# Designing a minibinder against an SMI1/KNR4 family protein

The target is an SMI1/KNR4 family protein from Brevibacillus.

Target sequence: MNDSLVASILKGLKDRLDENNSMAVQLDKGVVYRAVFTFNPPATEQEVVQFENELTVRLPADFRSFLLLHNGAQLFQDEKAGGGYKLLSLERIKDRYYKFKDMPKNLLPVSRNNGDYFFIDADRVRRGSRNYLVRFDHEDDLCDVNLNFETWLDRLIISQGAAFWEWE

Starting binder sequence: MTIFSIDFDEEERVQRIIFRILYRLKKKVENILDKSKDPKEKEIAKEILYLIKILKNKFDDKVDDD

Folding the sequences together gives this model.
């Protein structure tokens, strides 16, 4: 049984989007832009298991649920300026994982925004911790996010793409 | 204390330095916007924040599109 809230979180977001998968977003300090959202086709169970076996990791249930809905996505992309939050597909996760030669091997890069990466700490997942997200910031510091993926995603959507982890 | 040394290619290393500078600049401009009582100064600050966003997005997209 899947106890993840990802499907309902995404439904809430998608219900707010127009026919172009977009919505108006107010940034901090009153700036407004049109945000576009892209959702990839789902990963198969086999693709997820193959990824887990290759990297010798087990993905947390909430992130696995996301991949089975969408194998990657782009959220809050400025229609004119690009950017936003990239939720990496299994292939992109693997590509970045192997390119980070000096990063601890338990850290799986799953999202990127403004030069920051969000990692799943696979060791925390194995130990049953729900607070497994770690951020690699532009100062090259690893910072605890103290959230799981679905809570991070929900807060990101509620905050309209704001970097809410900076609010403390 | 362990300090990470990530072996990025030269282009990504430059981009990470630029992200650090842009982040610090963004914070300074946000402080100006928060403290200003001059509507013209506030509009300039908002324009600068948007330009910083464009720059950050362009560099961020370039790394992921490799």
């Amino acid at each position: 049984m899947n106890d993840s809230l990802v499907a309902s979180i995404l439904k809430g977001l998608k219900d707010r989007l127009d026919e172009n998968n977009s919505m108006a977003v107010q940034l901090d300090k009153g700036v407004v832009y049109r945000a576009v959202f892209t959702f990839n086709p789902p990963a198969t169970e086999q693709e997820v298991v193959q990824f887990e076996n290759e990297l010798t990791v087990r993905l947390p249930a909430d992130f696995r649920s996301f991949l089975l809905l969408h194998n990657g996505a782009q959220l809050f992309q400025d229609e004119k300026a690009g950017g936003g939050y990239k939720l990496l597909s299994l292939e992109r996760i693997k590509d970045r994982y192997y390119k980070f030669k000096d990063m601890p091997k338990n850290l799986l890069p799953v999202s990127r925004n403004n030069g920051d990466y969000f990692f799943i700490d696979a060791d925390r997942v194995r130990r049953g911790s729900r607070n497994y997200l770690v951020r690699f910031d532009h100062e090259d510091d690893l910072c605890d996010v103290n959230l799981n993926f679905e809570t991070w995603l929900d807060r990101l959507i509620i905050s309209q793409g704001a970097a809410f982890w900076e609010w403390e | 204390m362990t300090i990470f040394s990530i072996d990025f290619d030269e282009e990504e290393r430059v981009q990470r330095i630029i992200f650090r500078i842009l982040y610090r600049l963004k914070k300074k401009v946000e402080n100006i916007l928060d403290k200003s009582k001059d509507p013209k100064e506030k509009e300039i600050a908002k324009e600068i924040l948007y330009l910083i966003k464009i720059l950050k997005n362009k560099f961020d997209d370039k790394v992921d599109d490799d």

Every structure here is predicted, and every verdict on binding is computed from those structures rather than measured.

## Trial 1: Y50K and D61E

Binder Tyr50 grazes target Asp78, Lys80 and Ala81, while binder Asp61 forms a salt bridge with target Lys86 and a hydrogen bond to the Gly83 backbone. What do Y50K and D61E do together?

The pair is predicted to weaken binding, so the starting design remains the incumbent, the best so far. No reliable pose emerges to show which replacement is responsible.

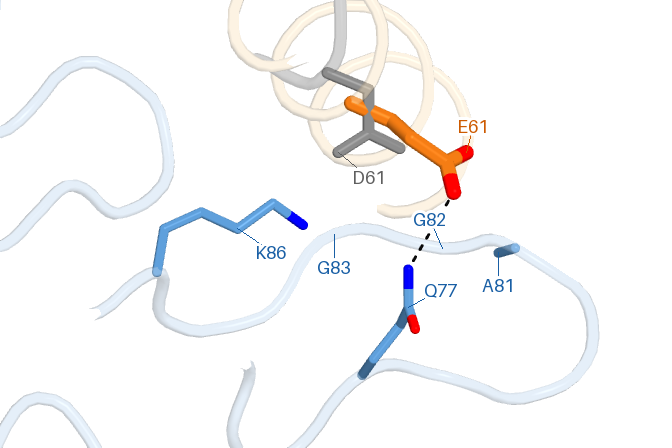
D61E is shown with the old side chain gray, the new one orange and target residues, including Gly83 and Lys86, blue. The close-ups each come from a single predicted structure, whose polar contacts are dashed; the text counts only contacts that most of the models share.

## Trial 2: I6V

Ile6, in the binder's N-terminal loop, rests against target Asp102, Met103 and Phe136. How does I6V fare?

It ranks about level with the incumbent, which stays. Valine loses Asp102 but still reaches Met103 and Phe136, probably preserving the hydrophobic contact that matters.

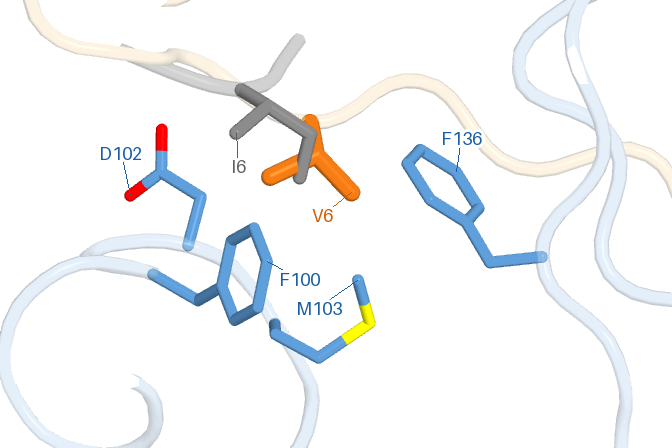
I6V appears beside target Phe100, Asp102, Met103 and Phe136.

## Trial 3: K27P and K46R

Lys27 in the binder's first helix forms a salt bridge with target Glu166, and Lys46 in its second helix brushes target Lys29. What follows from K27P and K46R?

Predicted binding hardly changes, and neither is kept. The new residues make no lasting target contact, but binder Tyr23 gains packing and a backbone hydrogen bond at target Asn114, which may offset the lost bridge.

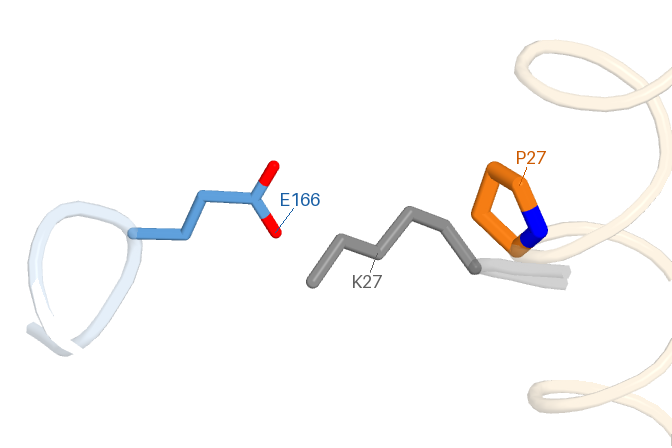
K27P is drawn with target Glu166.

## Trial 4: T2I

Thr2, in the binder's loop, has no stable partner on the target. Does T2I change the ranking?

Not appreciably, so the incumbent stands. Ile2 lies against target Leu142 and their backbones form a hydrogen bond, new contacts that leave the flat result unexplained.

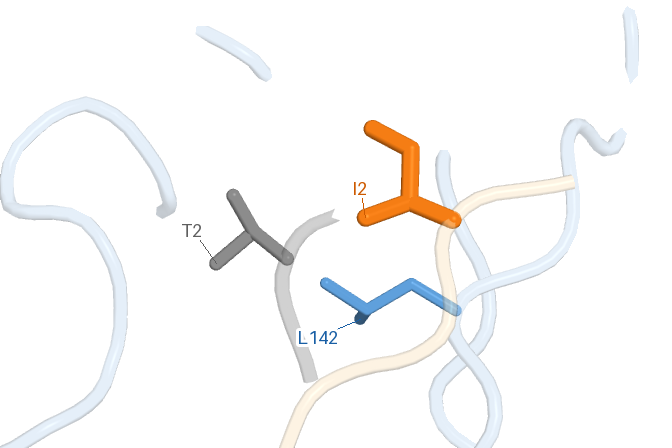
T2I is shown near target Leu142, with the old binder laid onto the new pose.

## Trial 5: R24M and E30P

In the binder's first helix, Arg24 pairs with target Glu139 and Glu30 leans on target Lys29. How do R24M and E30P affect the design?

It is expected to be a far weaker binder and is discarded. No dependable pose is found. Proline may distort the helix, although it is tolerated at position 27, and its effect cannot be separated from that of losing the arginine.

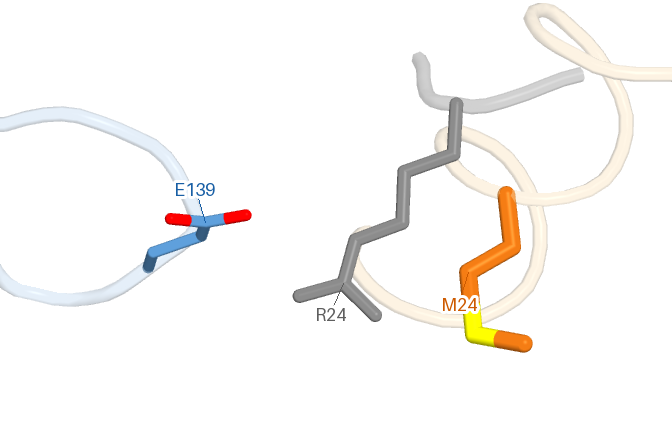
R24M appears with target Glu139.

## Trial 6: R20D and D65Y

Binder Arg20, in the first helix, touches target His138 and forms a salt bridge with Glu139; binder Asp65, near the C terminus, has no consistent contact. Where do R20D and D65Y place the design?

It ranks lower, and the incumbent stays. The pose is uncertain. Repulsion between Asp20 and target Glu139 is plausible, but D65Y could also contribute.

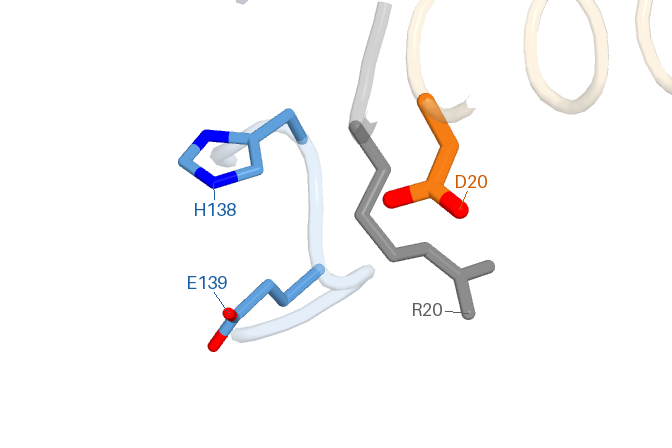
R20D is shown beside target His138 and Glu139.

## Trial 7: I3H and F19I

Ile3 in the binder's loop makes no lasting contact, while Phe19 in its first helix sits against target Asn114 and Gly115. What comes of I3H with F19I?

This design is expected to be a far stronger binder and becomes the incumbent. His3 rests on target Asp140 and hydrogen-bonds to Asp141 and the backbones of Glu139 and Asp140. Ile19 retains only target Asn114.

Nearby, binder Met1 meets target Cys143, binder Thr2 pairs backbones with target Leu142, and binder Phe4 reaches target Asp102, though binder Arg16 leaves target Phe136. Polar histidine may fasten the loop along this acidic strand, but neither replacement is tested alone.

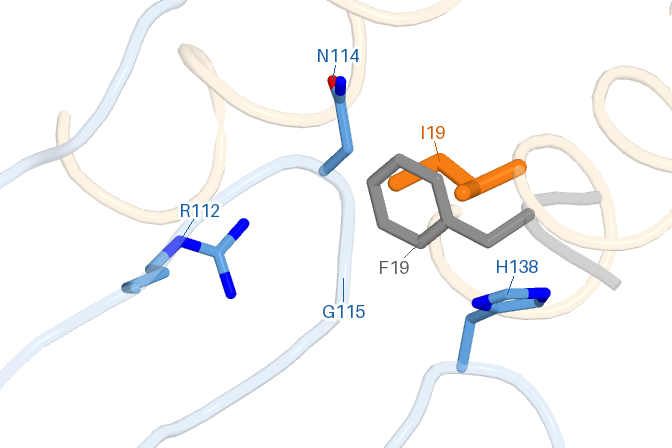
F19I is drawn among target Arg112, Asn114, Gly115 and His138.

## Trial 8: I6V

Binder Ile6 now nestles against target Phe100, Met103 and Phe136. What does I6V do in this setting?

The ranking barely moves, and isoleucine stays. Valine gives up Met103 but holds both aromatic rings, while binder Leu49 gains target Lys29. Either branched hydrophobic side chain seems adequate.

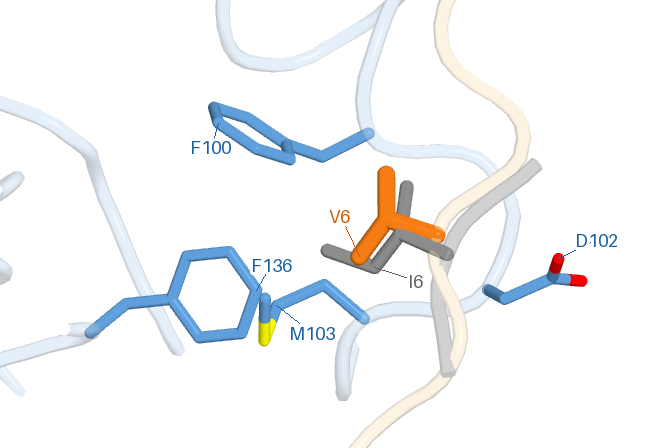
I6V is shown with target Phe100, Met103 and Phe136.

## Trial 9: N57A

Asn57, in the binder's second helix, lies against target Gly82 and Gly83 and hydrogen-bonds to the Gly82 backbone. What is the effect of N57A?

The replacement is predicted to strengthen binding and joins the incumbent. Ala57 contacts target Ala81, and binder Tyr50 gains target Val31. A small side chain may let the helix settle against this glycine-rich loop, outweighing the lost hydrogen bond.

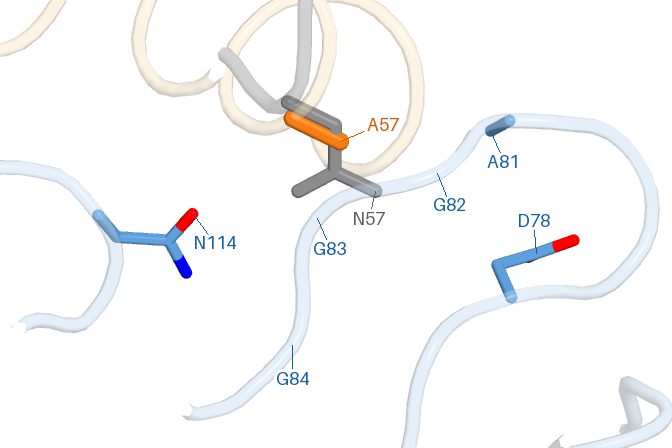
N57A appears beside target Ala81, Gly82 and Gly83.

## Trial 10: R16K

From the binder's first helix, Arg16 forms a salt bridge with target Asp140 and hydrogen-bonds to the backbones of Gly115 and Asp137. How does R16K compare?

It ranks lower, so arginine remains. Lysine keeps the bridge and touches target His138, but the backbone bonds disappear, as does binder Ile6's contact with target Asp102. Charge alone seems insufficient: arginine's branched tip can donate hydrogen bonds across a wider span.

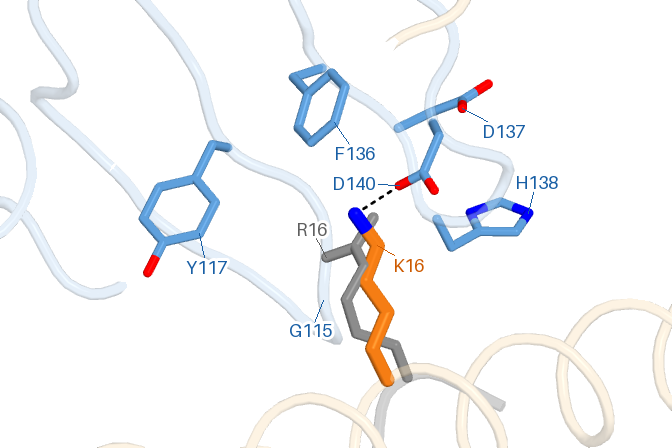
R16K is drawn with target Gly115, Asp137, His138 and Asp140.

## Trial 11: K46W

Binder Lys46 only skims target Lys29 and Val31. What happens with K46W?

Expected binding stays much the same, and the incumbent is retained. Tryptophan lies against target Asp28 and Lys29, while binder Asp65 gains a backbone hydrogen bond to target Arg92 and a salt bridge with Arg112. Why these additions bring no benefit is unclear.

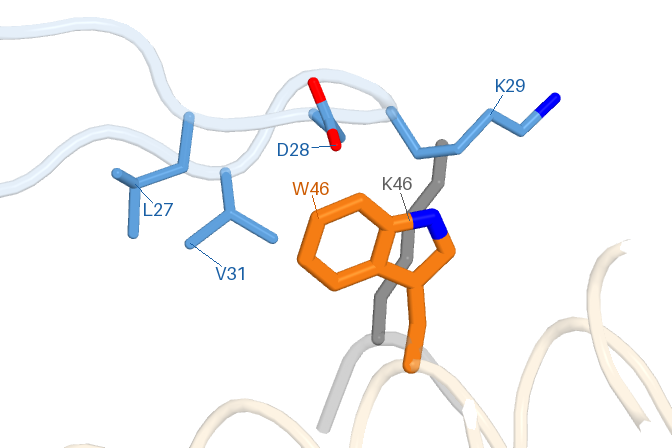
K46W is shown near target Asp28, Lys29 and Val31.

## Trial 12: K46I and K53R

Along the binder's second helix, Lys46 brushes target Lys29 and Val31, while Lys53 lies across target Leu27 and Tyr33 and pairs with Asp78. What do K46I and K53R yield?

The design roughly ties with the incumbent and is set aside. Ile46 touches target Lys29, and Arg53 reproduces lysine's contacts, suggesting that either long, positive side chain fits.

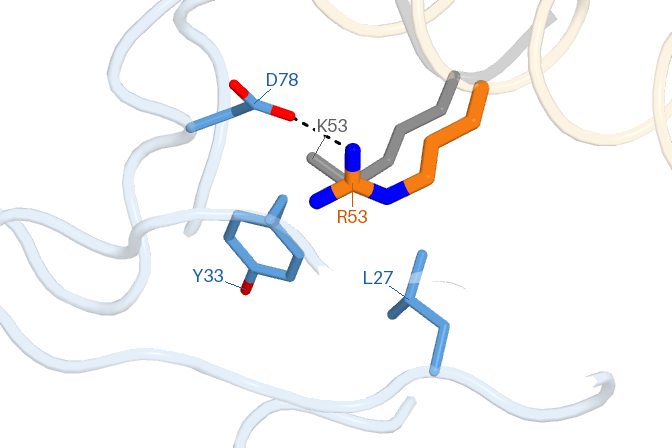
K53R appears with target Leu27, Tyr33 and Asp78.

## Trial 13: K58I

Lys58, also in the binder's second helix, makes glancing contact with target Ala81. Does K58I matter?

Predicted binding is essentially unchanged, and lysine stays. Isoleucine touches Ala81 just as lightly, so this position probably lies at the interface's edge.

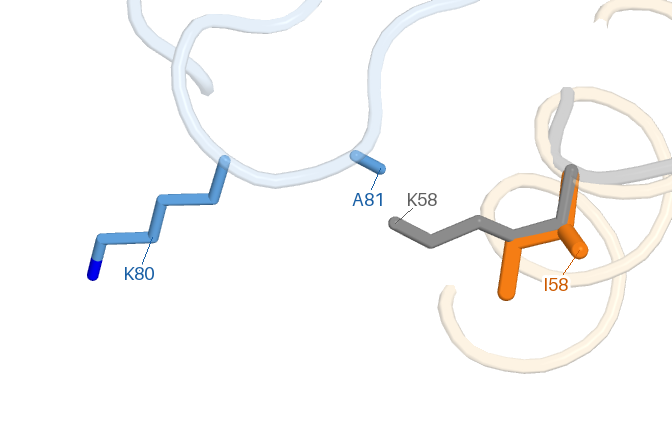
K58I is drawn beside target Lys80 and Ala81.

## Trial 14: F4L

Phe4 in the binder's loop contacts target Met103, Pro104 and Leu142, and its backbone hydrogen-bonds to that of Asp140. How does F4L turn out?

The design ranks higher and takes over as incumbent. Leucine keeps the backbone bond and target Leu142, exchanging Met103 and Pro104 for Phe136. Its smaller, branched shape may fit this hydrophobic strand surface better than a flat ring.

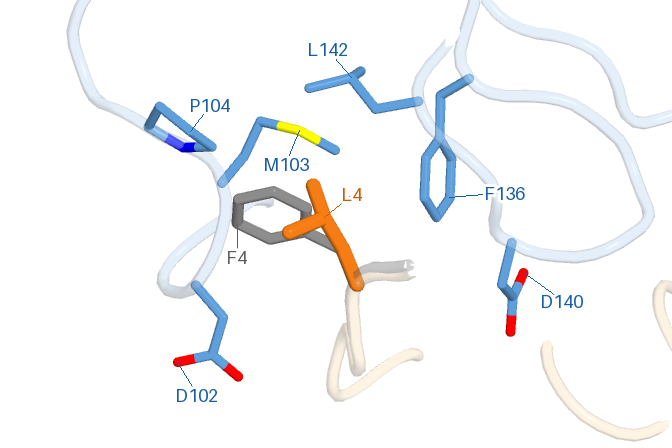
F4L is shown among target Met103, Pro104, Phe136, Asp140 and Leu142.

## Trial 15: R16M and R20D

Binder Arg16 engages target Asp140 and the Gly115 and Asp137 backbones; binder Arg20 bridges to target Glu139 and Asp140 and hydrogen-bonds to the His138 backbone. What results from R16M with R20D?

Together they are predicted to weaken binding greatly, and both are dropped. There is no trustworthy pose, but removing positive charges and adding a negative one probably suits this acidic patch poorly. Each replacement's share is unknown.

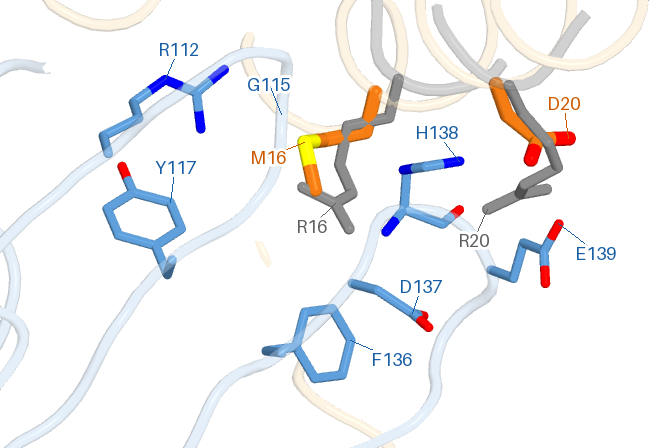
R16M and R20D appear with target Gly115, Asp137, His138 and Glu139.

## Trial 16: R20L

Binder Arg20 still engages target His138, Glu139 and Asp140. What does R20L do by itself?

It ranks about the same, leaving the incumbent in place. Leucine merely rests on target Glu139, and binder Arg24 also loses its bridge to that residue. These salt bridges therefore look dispensable; the R20D results may reflect the added negative charge or the accompanying replacements.

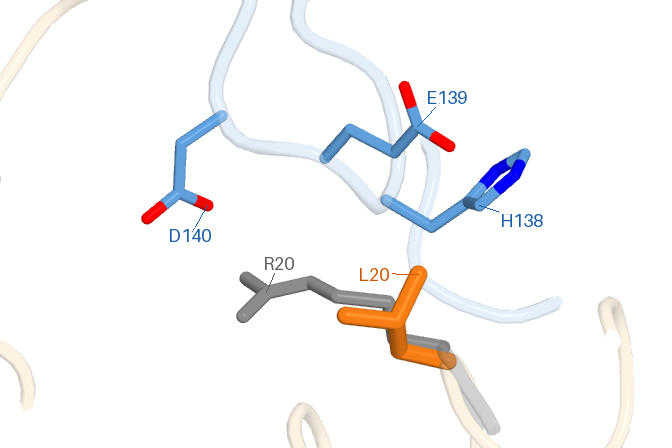
R20L is drawn with target His138, Glu139 and Asp140.

## The final design

The overall best design comes from trial 14 and carries I3H, F4L, F19I and N57A. Its interface is confidently modelled, and it is expected to be a far stronger binder than the starting design.

Final sequence: MTHLSIDFDEEERVQRIIIRILYRLKKKVENILDKSKDPKEKEIAKEILYLIKILKAKFDDKVDDD

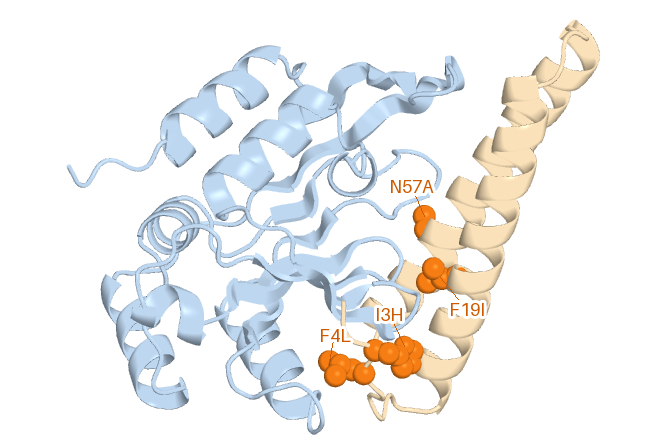
The final complex shows the target in pale blue and the binder in pale orange, with side chains that differ from the start as orange spheres.

## What this target wants from a binder

The predictions favor an N-terminal loop running along target Asp140 to Cys143, with leucine at binder position 4 and isoleucine or valine at 6 covering the hydrophobic surface around target Phe136. Histidine at binder position 3 and isoleucine at 19 are favored as a pair.

On the binder's helices, they favor arginine at 16 for both charge and hydrogen bonding, and a small alanine at 57 against target Ala81. Position 53 accepts lysine or arginine opposite target Asp78, and position 20 accepts arginine or leucine. Binder Asp60, Asp61 and Asp64 complement the positive patch of target Lys86 and Arg112, though no trial isolates their contribution.

The predictions argue against lysine at binder position 16. Aspartate at 20 and proline at 30 are also suspect, but the evidence covers only the combinations R20D with D65Y or R16M, and E30P with R24M; Y50K with D61E is likewise disfavored. Extra hydrophobic side chains at binder positions 2, 46 and 58 bring no predicted gain.